# Fitting a minibinder to a charged helical surface

Lysine and arginine pose a double problem for a binder: their tips are positively charged, while their long stems are greasy. Both line this site on the integrase SAM-like N-terminal domain-containing protein from Methylomonas, so a partner has to accommodate charge and hydrocarbon side by side. Every structure and binding outcome here is computed, and none comes from an experiment.

The target sequence: MSILVKQIQSLAHHYVRQGAKAHRRLQVGRMIKFVEFIEQTERPHNLHEIGKRHVIAFWKTHRDLAPKTAHAYWLALCVIWEWTDKPGQPPKPLCIAECDTEHKPAGIPKTSGNQHNISDQNTLHEGDQP

The 67-residue starting binder: SEEEEEDEEIERAFARLLELLKEILRKNGVSKDEAFYIFIEFFEIYEEYTGGEPSDELLELFDEYFD

Folding the sequences together gives this model.
Amino acid sequence: MSILVKQIQSLAHHYVRQGAKAHRRLQVGRMIKFVEFIEQTERPHNLHEIGKRHVIAFWKTHRDLAPKTAHAYWLALCVIWEWTDKPGQPPKPLCIAECDTEHKPAGIPKTSGNQHNISDQNTLHEGDQP
Amino acid sequence: SEEEEEDEEIERAFARLLELLKEILRKNGVSKDEAFYIFIEFFEIYEEYTGGEPSDELLELFDEYFD
């Protein structure tokens, strides 16, 4: 059992008892899979060392998650963000971001006209809470 | 409606599958730690198939394994 998994489990005892026990137990499982992913390439000493780059790497290697599953992982990461007192929210899943930007599908900007079409894709779905 | 009846049948099928999975894991002496990972995979399959979150009933069946 890894150091980060032990830390997740230590914090999870209180978290699971705060209500919705069965759902929170499942969320703990998602947290564990995430930190084990990080530990495949790194050896952080504690959860506070987890940052946006780790989350982005997780999304890049898990593009095949169903959108609702990816959202559930994101919510679990939000809990880790709270546990480690990080400001803001973790980066959102790529599949959810792509779904939100699907509103401009046409937009294969064709040309090399080099106008920046990227900025128009920054709209995310509000209320990405469960 | 027909869609609601189909959803209820699918839900019951997953509940039966979960109960069978719990039985198999117990009979084969799988540790609770390893079983936990297997349940996470079960729920990922469920969510992909149904497009929805697990029901409270399904979650309770899962949680009972760890009592």
């Amino acid at each position: 059992m890894s150091i980060l998994v032990k830390q997740i489990q230590s914090l999870a005892h209180h978290y699971v008892r705060q209500g919705a026990k069965a759902h929170r137990r499942l969320q703990v499982g998602r947290m564990i899979k995430f930190v084990e992913f990080i530990e495949q390439t790194e050896r952080p000493h504690n959860l506070h060392e987890i940052g946006k780059r780790h989350v982005i790497a997780f999304w890049k290697t898990h593009r095949d998650l169903a959108p609702k599953t990816a959202h559930a992982y994101w919510l679990a990461l939000c809990v880790i963000w709270e546990w480690t007192d990080k400001p803001g929210q973790p980066p959102k899943p790529l599949c959810i971001a792509e779904c939100d930007t699907e509103h401009k599908p046409a937009g294969i900007p064709k040309t090399s006209g080099n106008q920046h079409n990227i900025s128009d894709q920054n709209t995310l779905h509000e209320g990405d809470q469960p | 409606s027909e869609e609601e009846e189909e959803d209820e049948e699918i839900e019951r099928a997953f509940a039966r599958l979960l109960e069978l999975l719990k039985e198999i894991l117990r009979k084969n002496g799988v540790s609770k730690d390893e079983a936990f990972y297997i349940f996470i995979e079960f729920f990922e399959i469920y969510e992909e198939y149904t497009g929805g979150e697990p029901s409270d009933e399904l979650l309770e069946l899962f949680d009972e394994y760890f009592d």

The binder's second helix lays Phe36, Ile40 and Phe43 against target Arg25, Leu26 and Gly29, while its Glu41 and Glu44 pair with target Lys33. Its third helix covers the target's stretch from Lys21 to Leu26. Each candidate adds substitutions to the template, meaning the best design so far, and is compared with it.

## The second helix and the connecting loop

Are D33V, Y37R and E53D likely to make the binder stickier? Yes, likely stickier, and this candidate becomes the template. Binder Arg37 forms a salt bridge with target Glu36, where tyrosine offered packing and a hydrogen bond. Val33 brushes target Val5 and Ile32, and Asp53 grazes target Lys68, which loses its hydrogen bond to the binder's Gly51 backbone. The new charge pair plausibly helps, but the substitutions' effects cannot be separated.

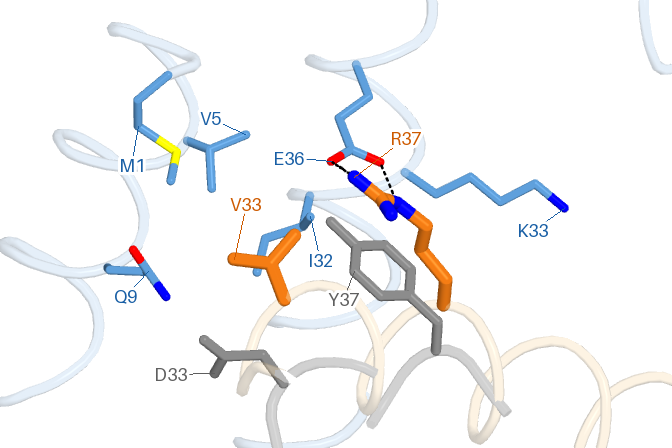
Y37R and D33V, with old side chains gray, new ones orange and target residues, including Val5, Ile32 and Glu36, blue. Only one of the repeated predictions is pictured each time, with dashes for its possible hydrogen bonds; some don't hold up in repeat predictions, and the text doesn't count them.

## Along the second and third helices

Would swapping the template for the E60R, D67G candidate improve our hit? No, the prediction is a setback. Binder Glu60 and Asp67 only skim the target around Lys21, Ala22 and Arg25, yet the candidate has no reliable placement. Removing acids and adding arginine may weaken attraction to this positive patch.

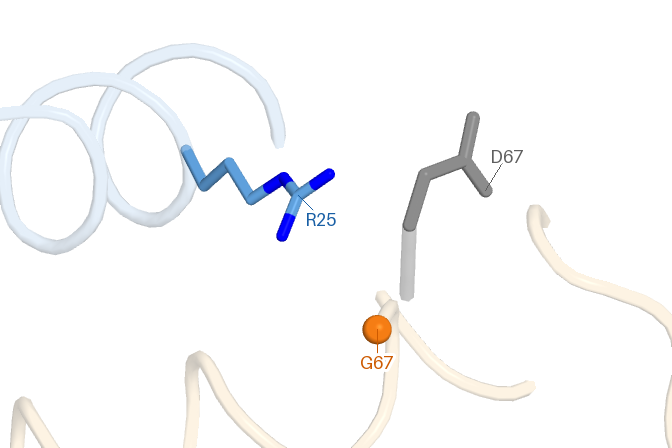
D67G beside target Arg25.

Is the combination of E44M and D63N harmful or helpful to the complex? Harmful, as modelled. In the template, Glu44 pairs with target Lys33 and hydrogen-bonds to target Tyr73, while Asp63 bridges target Lys21 and Arg25. The new arrangement is uncertain, but neutral side chains cannot make those salt bridges.

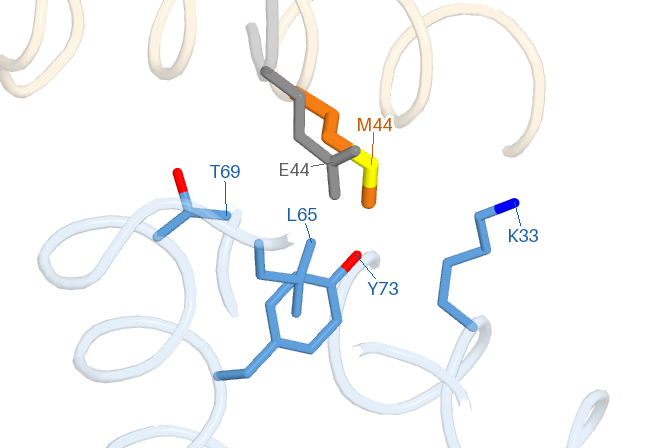
E44M among target Lys33, Thr69 and Tyr73.

Would ordering L59P with F66I give us a better binder? No, we should expect a far worse one. Binder Leu59 rests against target His23 and Leu26, and Phe66 against target Arg25. No dependable complex emerges with their replacements. Proline lacks the backbone hydrogen that helices rely on, so it may distort the third helix.

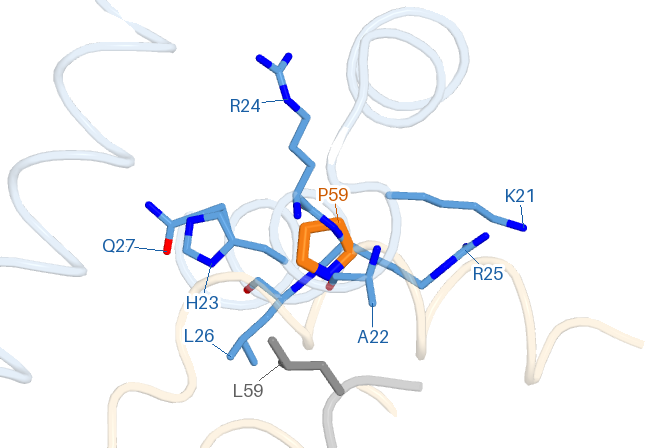
L59P laid onto the template's pose, near target Ala22, His23 and Leu26.

## The middle of the interface and its edges

Are F36L and E47I likely to tighten the binder's grip? Yes, likely by a large margin, and both enter the template. Binder Leu36 settles on target Val28 and Gly29, where phenylalanine spanned target Arg25, Gly29 and Ile32. Glycine has no side chain, so a smaller partner may let the helices fit more snugly. Ile47 gives up a salt bridge to target Arg30 and a hydrogen bond to target Thr69 for glancing contacts, which do not explain a gain.

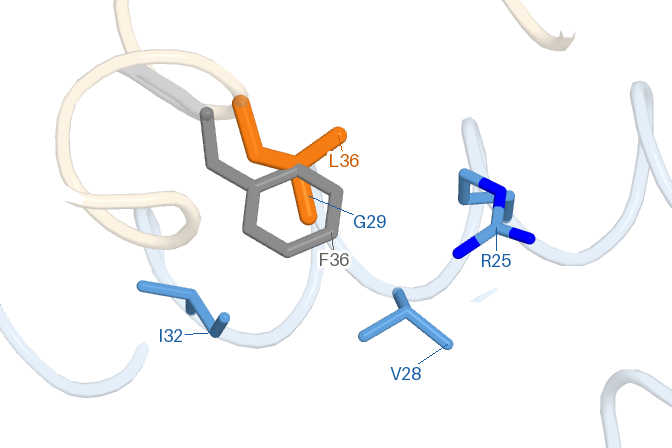
F36L facing target Arg25, Val28, Gly29 and Ile32.

Would moving to G51M, G52E and D63Q improve our hit? No, it is a large predicted setback, with no trustworthy binding geometry. The binder's loop glycines only brush target Lys68, but may permit a turn that other residues resist. Glutamine also lacks the charge that pairs Asp63 with target Lys21 and Arg25.

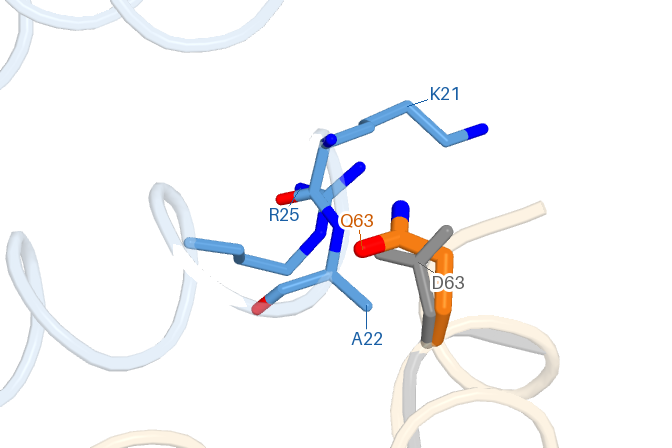
D63Q overlaid on the template's pose, with target Lys21, Ala22 and Arg25.

Do V33F and I47P harm or help the complex? They are predicted to harm it greatly. Binder Val33 now nestles against target Val5, and Ile47 lies loosely by target Lys68 and Thr69. The candidate's contacts are unresolved, though phenylalanine could crowd its site and proline could disrupt the second helix.

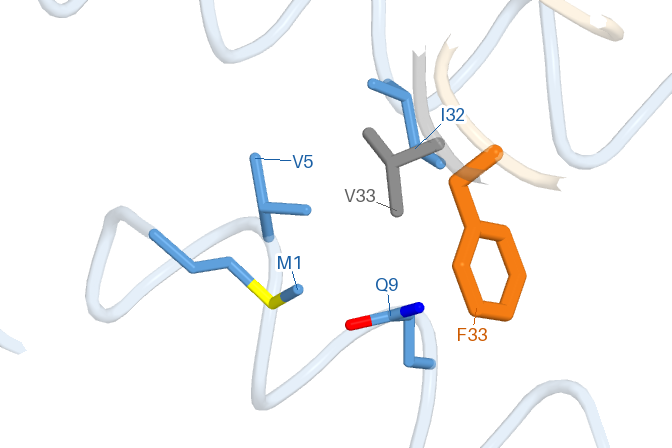
V33F placed on the template's pose, near target Val5, Gln9 and Ile32.

Would an order for V33K, F43N and G51E deliver a better binder? No, a far worse one by prediction. Binder Asn43 gains a hydrogen bond to target Arg30, and the Glu51 backbone gains one to target Lys68. However, Val33's packing against target Val5 and Phe43's against target Leu26 both disappear. The polar contacts apparently cannot repay the lost nonpolar ones.

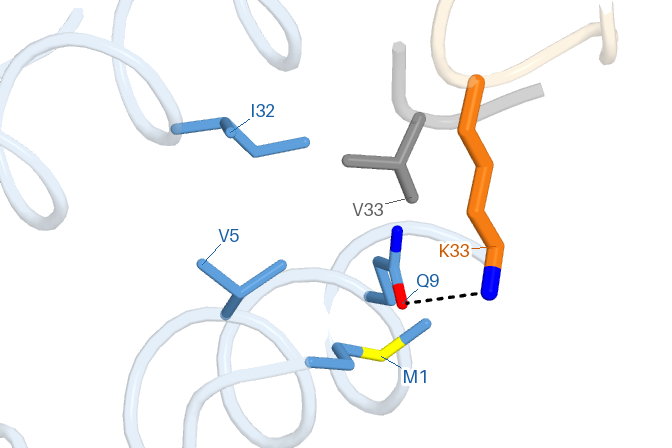
V33K near target Met1, Val5 and Ile32.

Should A15K, L36F and I47R make the binder stickier? No, likely much less sticky, and the candidate finds no convincing fit. Binder Ala15 has no lasting target contact, and Ile47 only light ones. Restoring phenylalanine may spoil Leu36's fit against target Val28 and Gly29, while the added positive charges may be unwelcome near a basic surface.

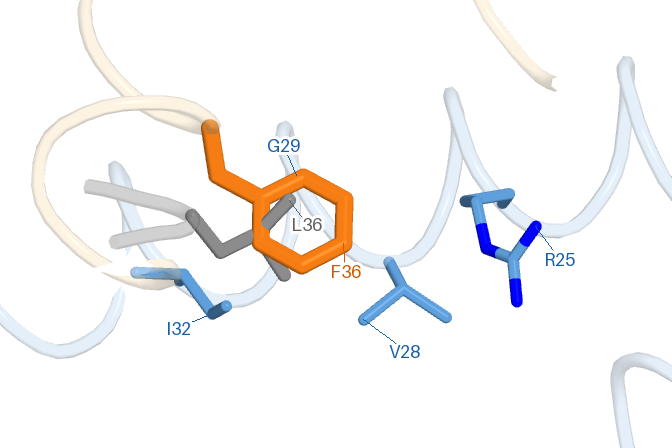
L36F opposite target Val28, Gly29 and Ile32.

## Around the loop and the third helix

Would trading the template for I47P with F62M be an improvement? No, a large setback is expected. The binder shifts, Pro47 makes no steady contact, and Met62 lies on target Ala22 instead of covering target Arg25 and Leu26 as phenylalanine does. Both the missing ring and a strained helix could contribute.

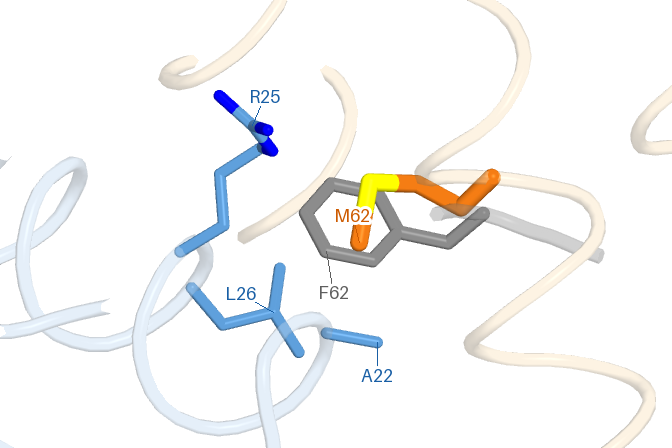
F62M with target Ala22, Arg25 and Leu26.

Are I47N, G52Y and F66Q harmful or helpful? Very harmful in the model, which cannot place the binder with confidence. Binder Ile47 and Gly52 make only faint contacts, whereas Phe66 leans on target Arg25. Glutamine may cover that arginine less well, and the other substitutions may unsettle the helix and its adjoining loop.

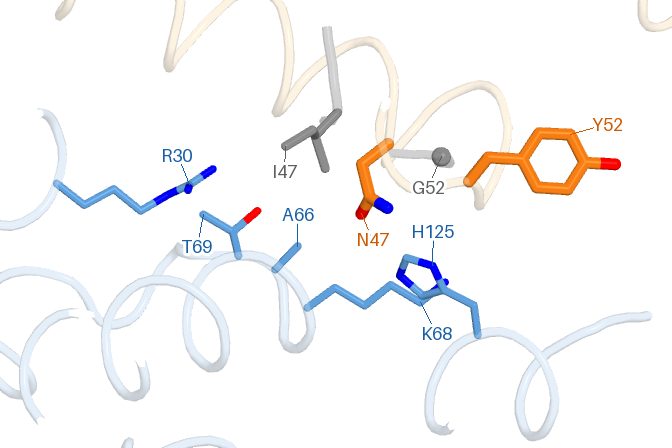
I47N and G52Y near target Arg30, Lys68 and Thr69.

Would ordering D53N with D67I get us a better binder? No, the computed result is far worse. In this template, Asp53 pairs with target Lys68 and Asp67 with target Lys21. Both salt bridges vanish, the binder moves, and its Asp63 also loses its pairing with that same Lys21. These outlying acids seem to help hold the binder in register.

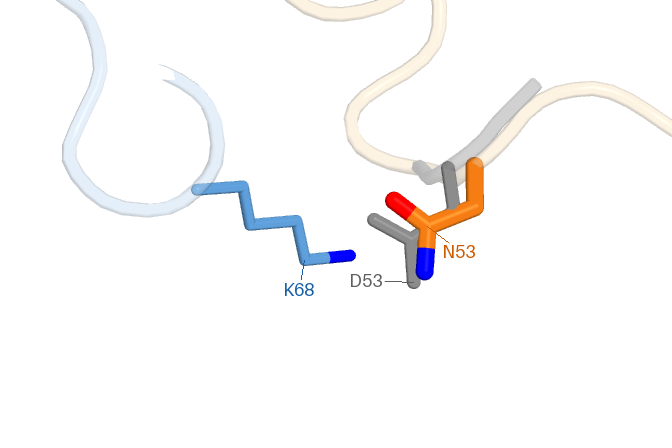
D53N beside target Lys68.

Is the binder likely to stick better with L59D and F62M? No, likely far less well. Binder position 59 stays in light contact with target Ala22 and Leu26, while Met62 keeps target Leu26 but exchanges Arg25 for Ala22. New packing by binder Leu36 and Ile47 does not compensate. Losing the ring may be costly, as may putting a charge beside nonpolar residues.

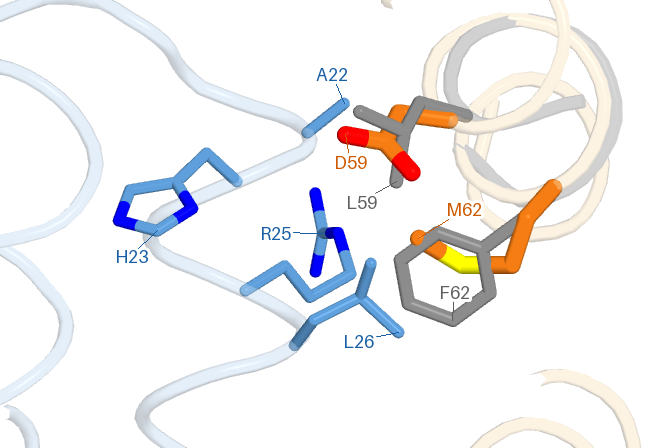
F62M and L59D facing target Ala22, Arg25 and Leu26.

## The helical face and the scaffold behind it

Would switching to D7L with I40V improve our hit? Yes, an improvement is predicted, and this becomes the template. Binder Val40 keeps isoleucine's contacts with target Gly29 and Arg30 but trades target Leu26 for Lys33. Leu36 gains packing against target Arg25, and Arg37 against target Lys33, suggesting that the shorter side chain lets its neighbors settle in. Position 7 has no steady target contact either way, though leucine there could affect the fold.

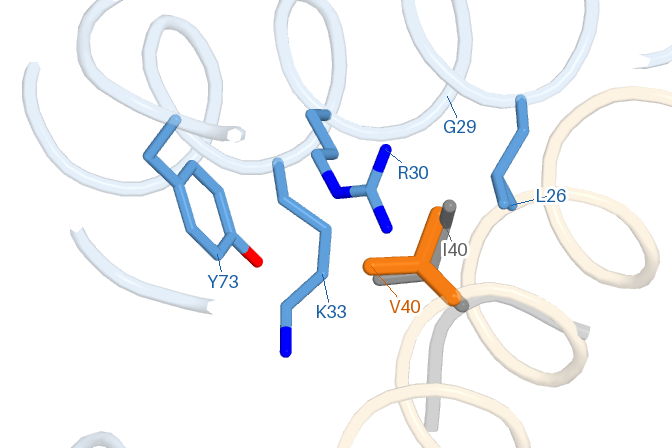
I40V among target Leu26, Gly29, Arg30 and Lys33.

Does pairing I47W with F62S harm or help the complex? It does substantial predicted harm. Binder Trp47 packs against target Lys68, Thr69 and Ala72, more fully than isoleucine, but Ser62 abandons target Arg25 and Leu26. Other binder residues pick up contacts there, while Val33 loses target Val5. Extra packing elsewhere appears to be a poor substitute for Phe62.

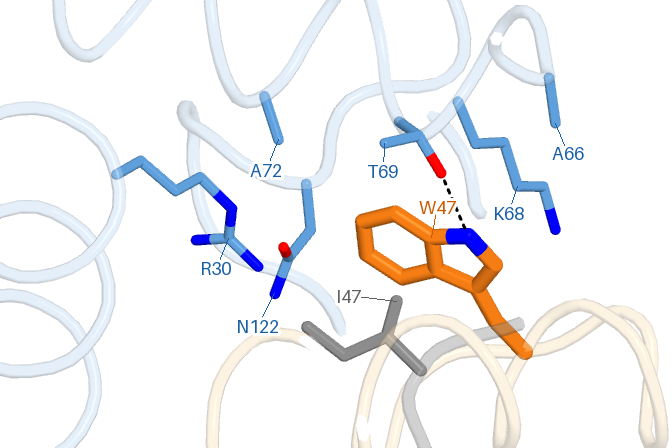
I47W by target Lys68, Thr69 and Ala72.

Would ordering R37Y, I47R and D53L give us a better binder? No, a much worse one is expected. Binder Arg47 goes beyond isoleucine's light touch, packing against target Lys68 and Thr69 and hydrogen-bonding to that lysine's backbone. But Tyr37 forfeits the salt bridge to target Glu36, and Leu53 the one to target Lys68. Those losses may outweigh the gains.

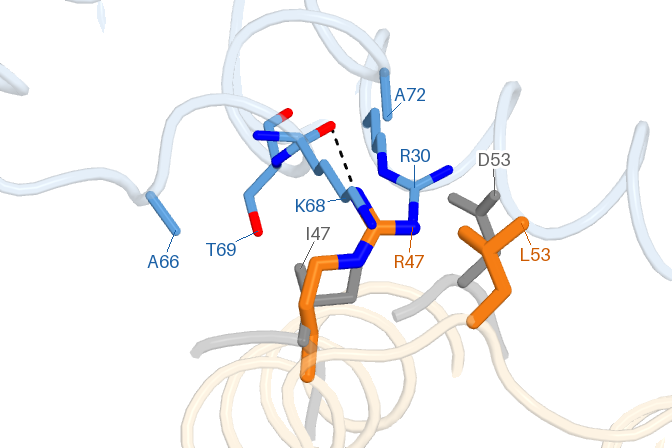
I47R and D53L around target Arg30, Lys68 and Thr69.

Are K22L and F62I likely to make the binder stickier? No, likely less sticky. Binder position 22 makes no consistent target contact before or after. Ile62 retains target Leu26 but moves from target Arg25 to Ala22, and Asp63 loses its salt bridge to target Lys21 while gaining a hydrogen bond to the target's Ala22 backbone. Arg37 also slips off target Lys33. Greasiness alone may be insufficient at position 62.

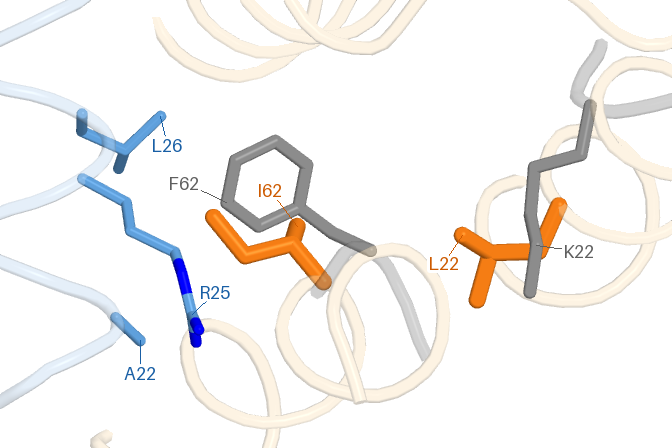
F62I and K22L, with target Ala22, Arg25 and Leu26.

## What this target wants from a binder

The best design carries D7L, D33V, F36L, Y37R, I40V, E47I and E53D. It is predicted to bind far better than the start, with a confidently modelled interface.

Its sequence: SEEEEELEEIERAFARLLELLKEILRKNGVSKVEALRIFVEFFEIYIEYTGGDPSDELLELFDEYFD

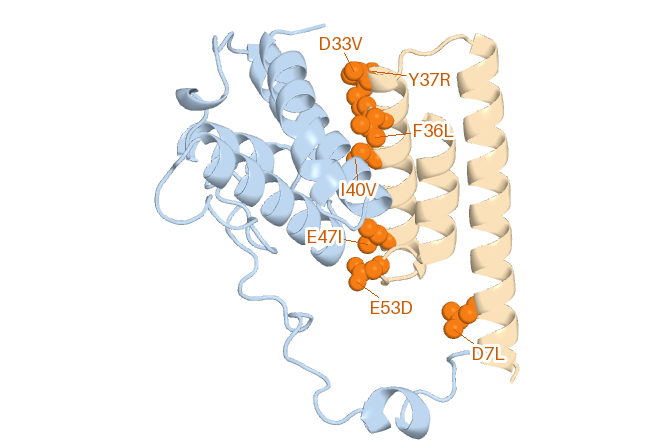
The final complex, with the target pale blue, the binder pale orange and side chains that differ from the start as orange spheres.

The predictions favor compact nonpolar side chains along the binder's second helix: Leu36 and Val40 over target Gly29, and Val33 against target Val5 and Ile32. Beside them, they favor aromatic rings, with binder Phe43, Phe62 and Phe66 covering the patch formed by target Arg25 and Leu26. Every candidate that replaces one of these rings fares worse.

Around that center, the predictions favor complementary charges. Binder Glu41 and Glu44 meet target Lys33, Asp53 meets target Lys68, and Asp63 and Asp67 meet target Lys21, with Asp63 also reaching target Arg25. Binder Arg37 supplies a positive partner for target Glu36.

They argue against neutralizing the interface acids, putting proline in the helices, replacing the loop glycines, or pursuing new contacts at binder position 47 at the expense of established ones elsewhere. Because every candidate combines substitutions, the support for this overall pattern is firmer than for any single residue.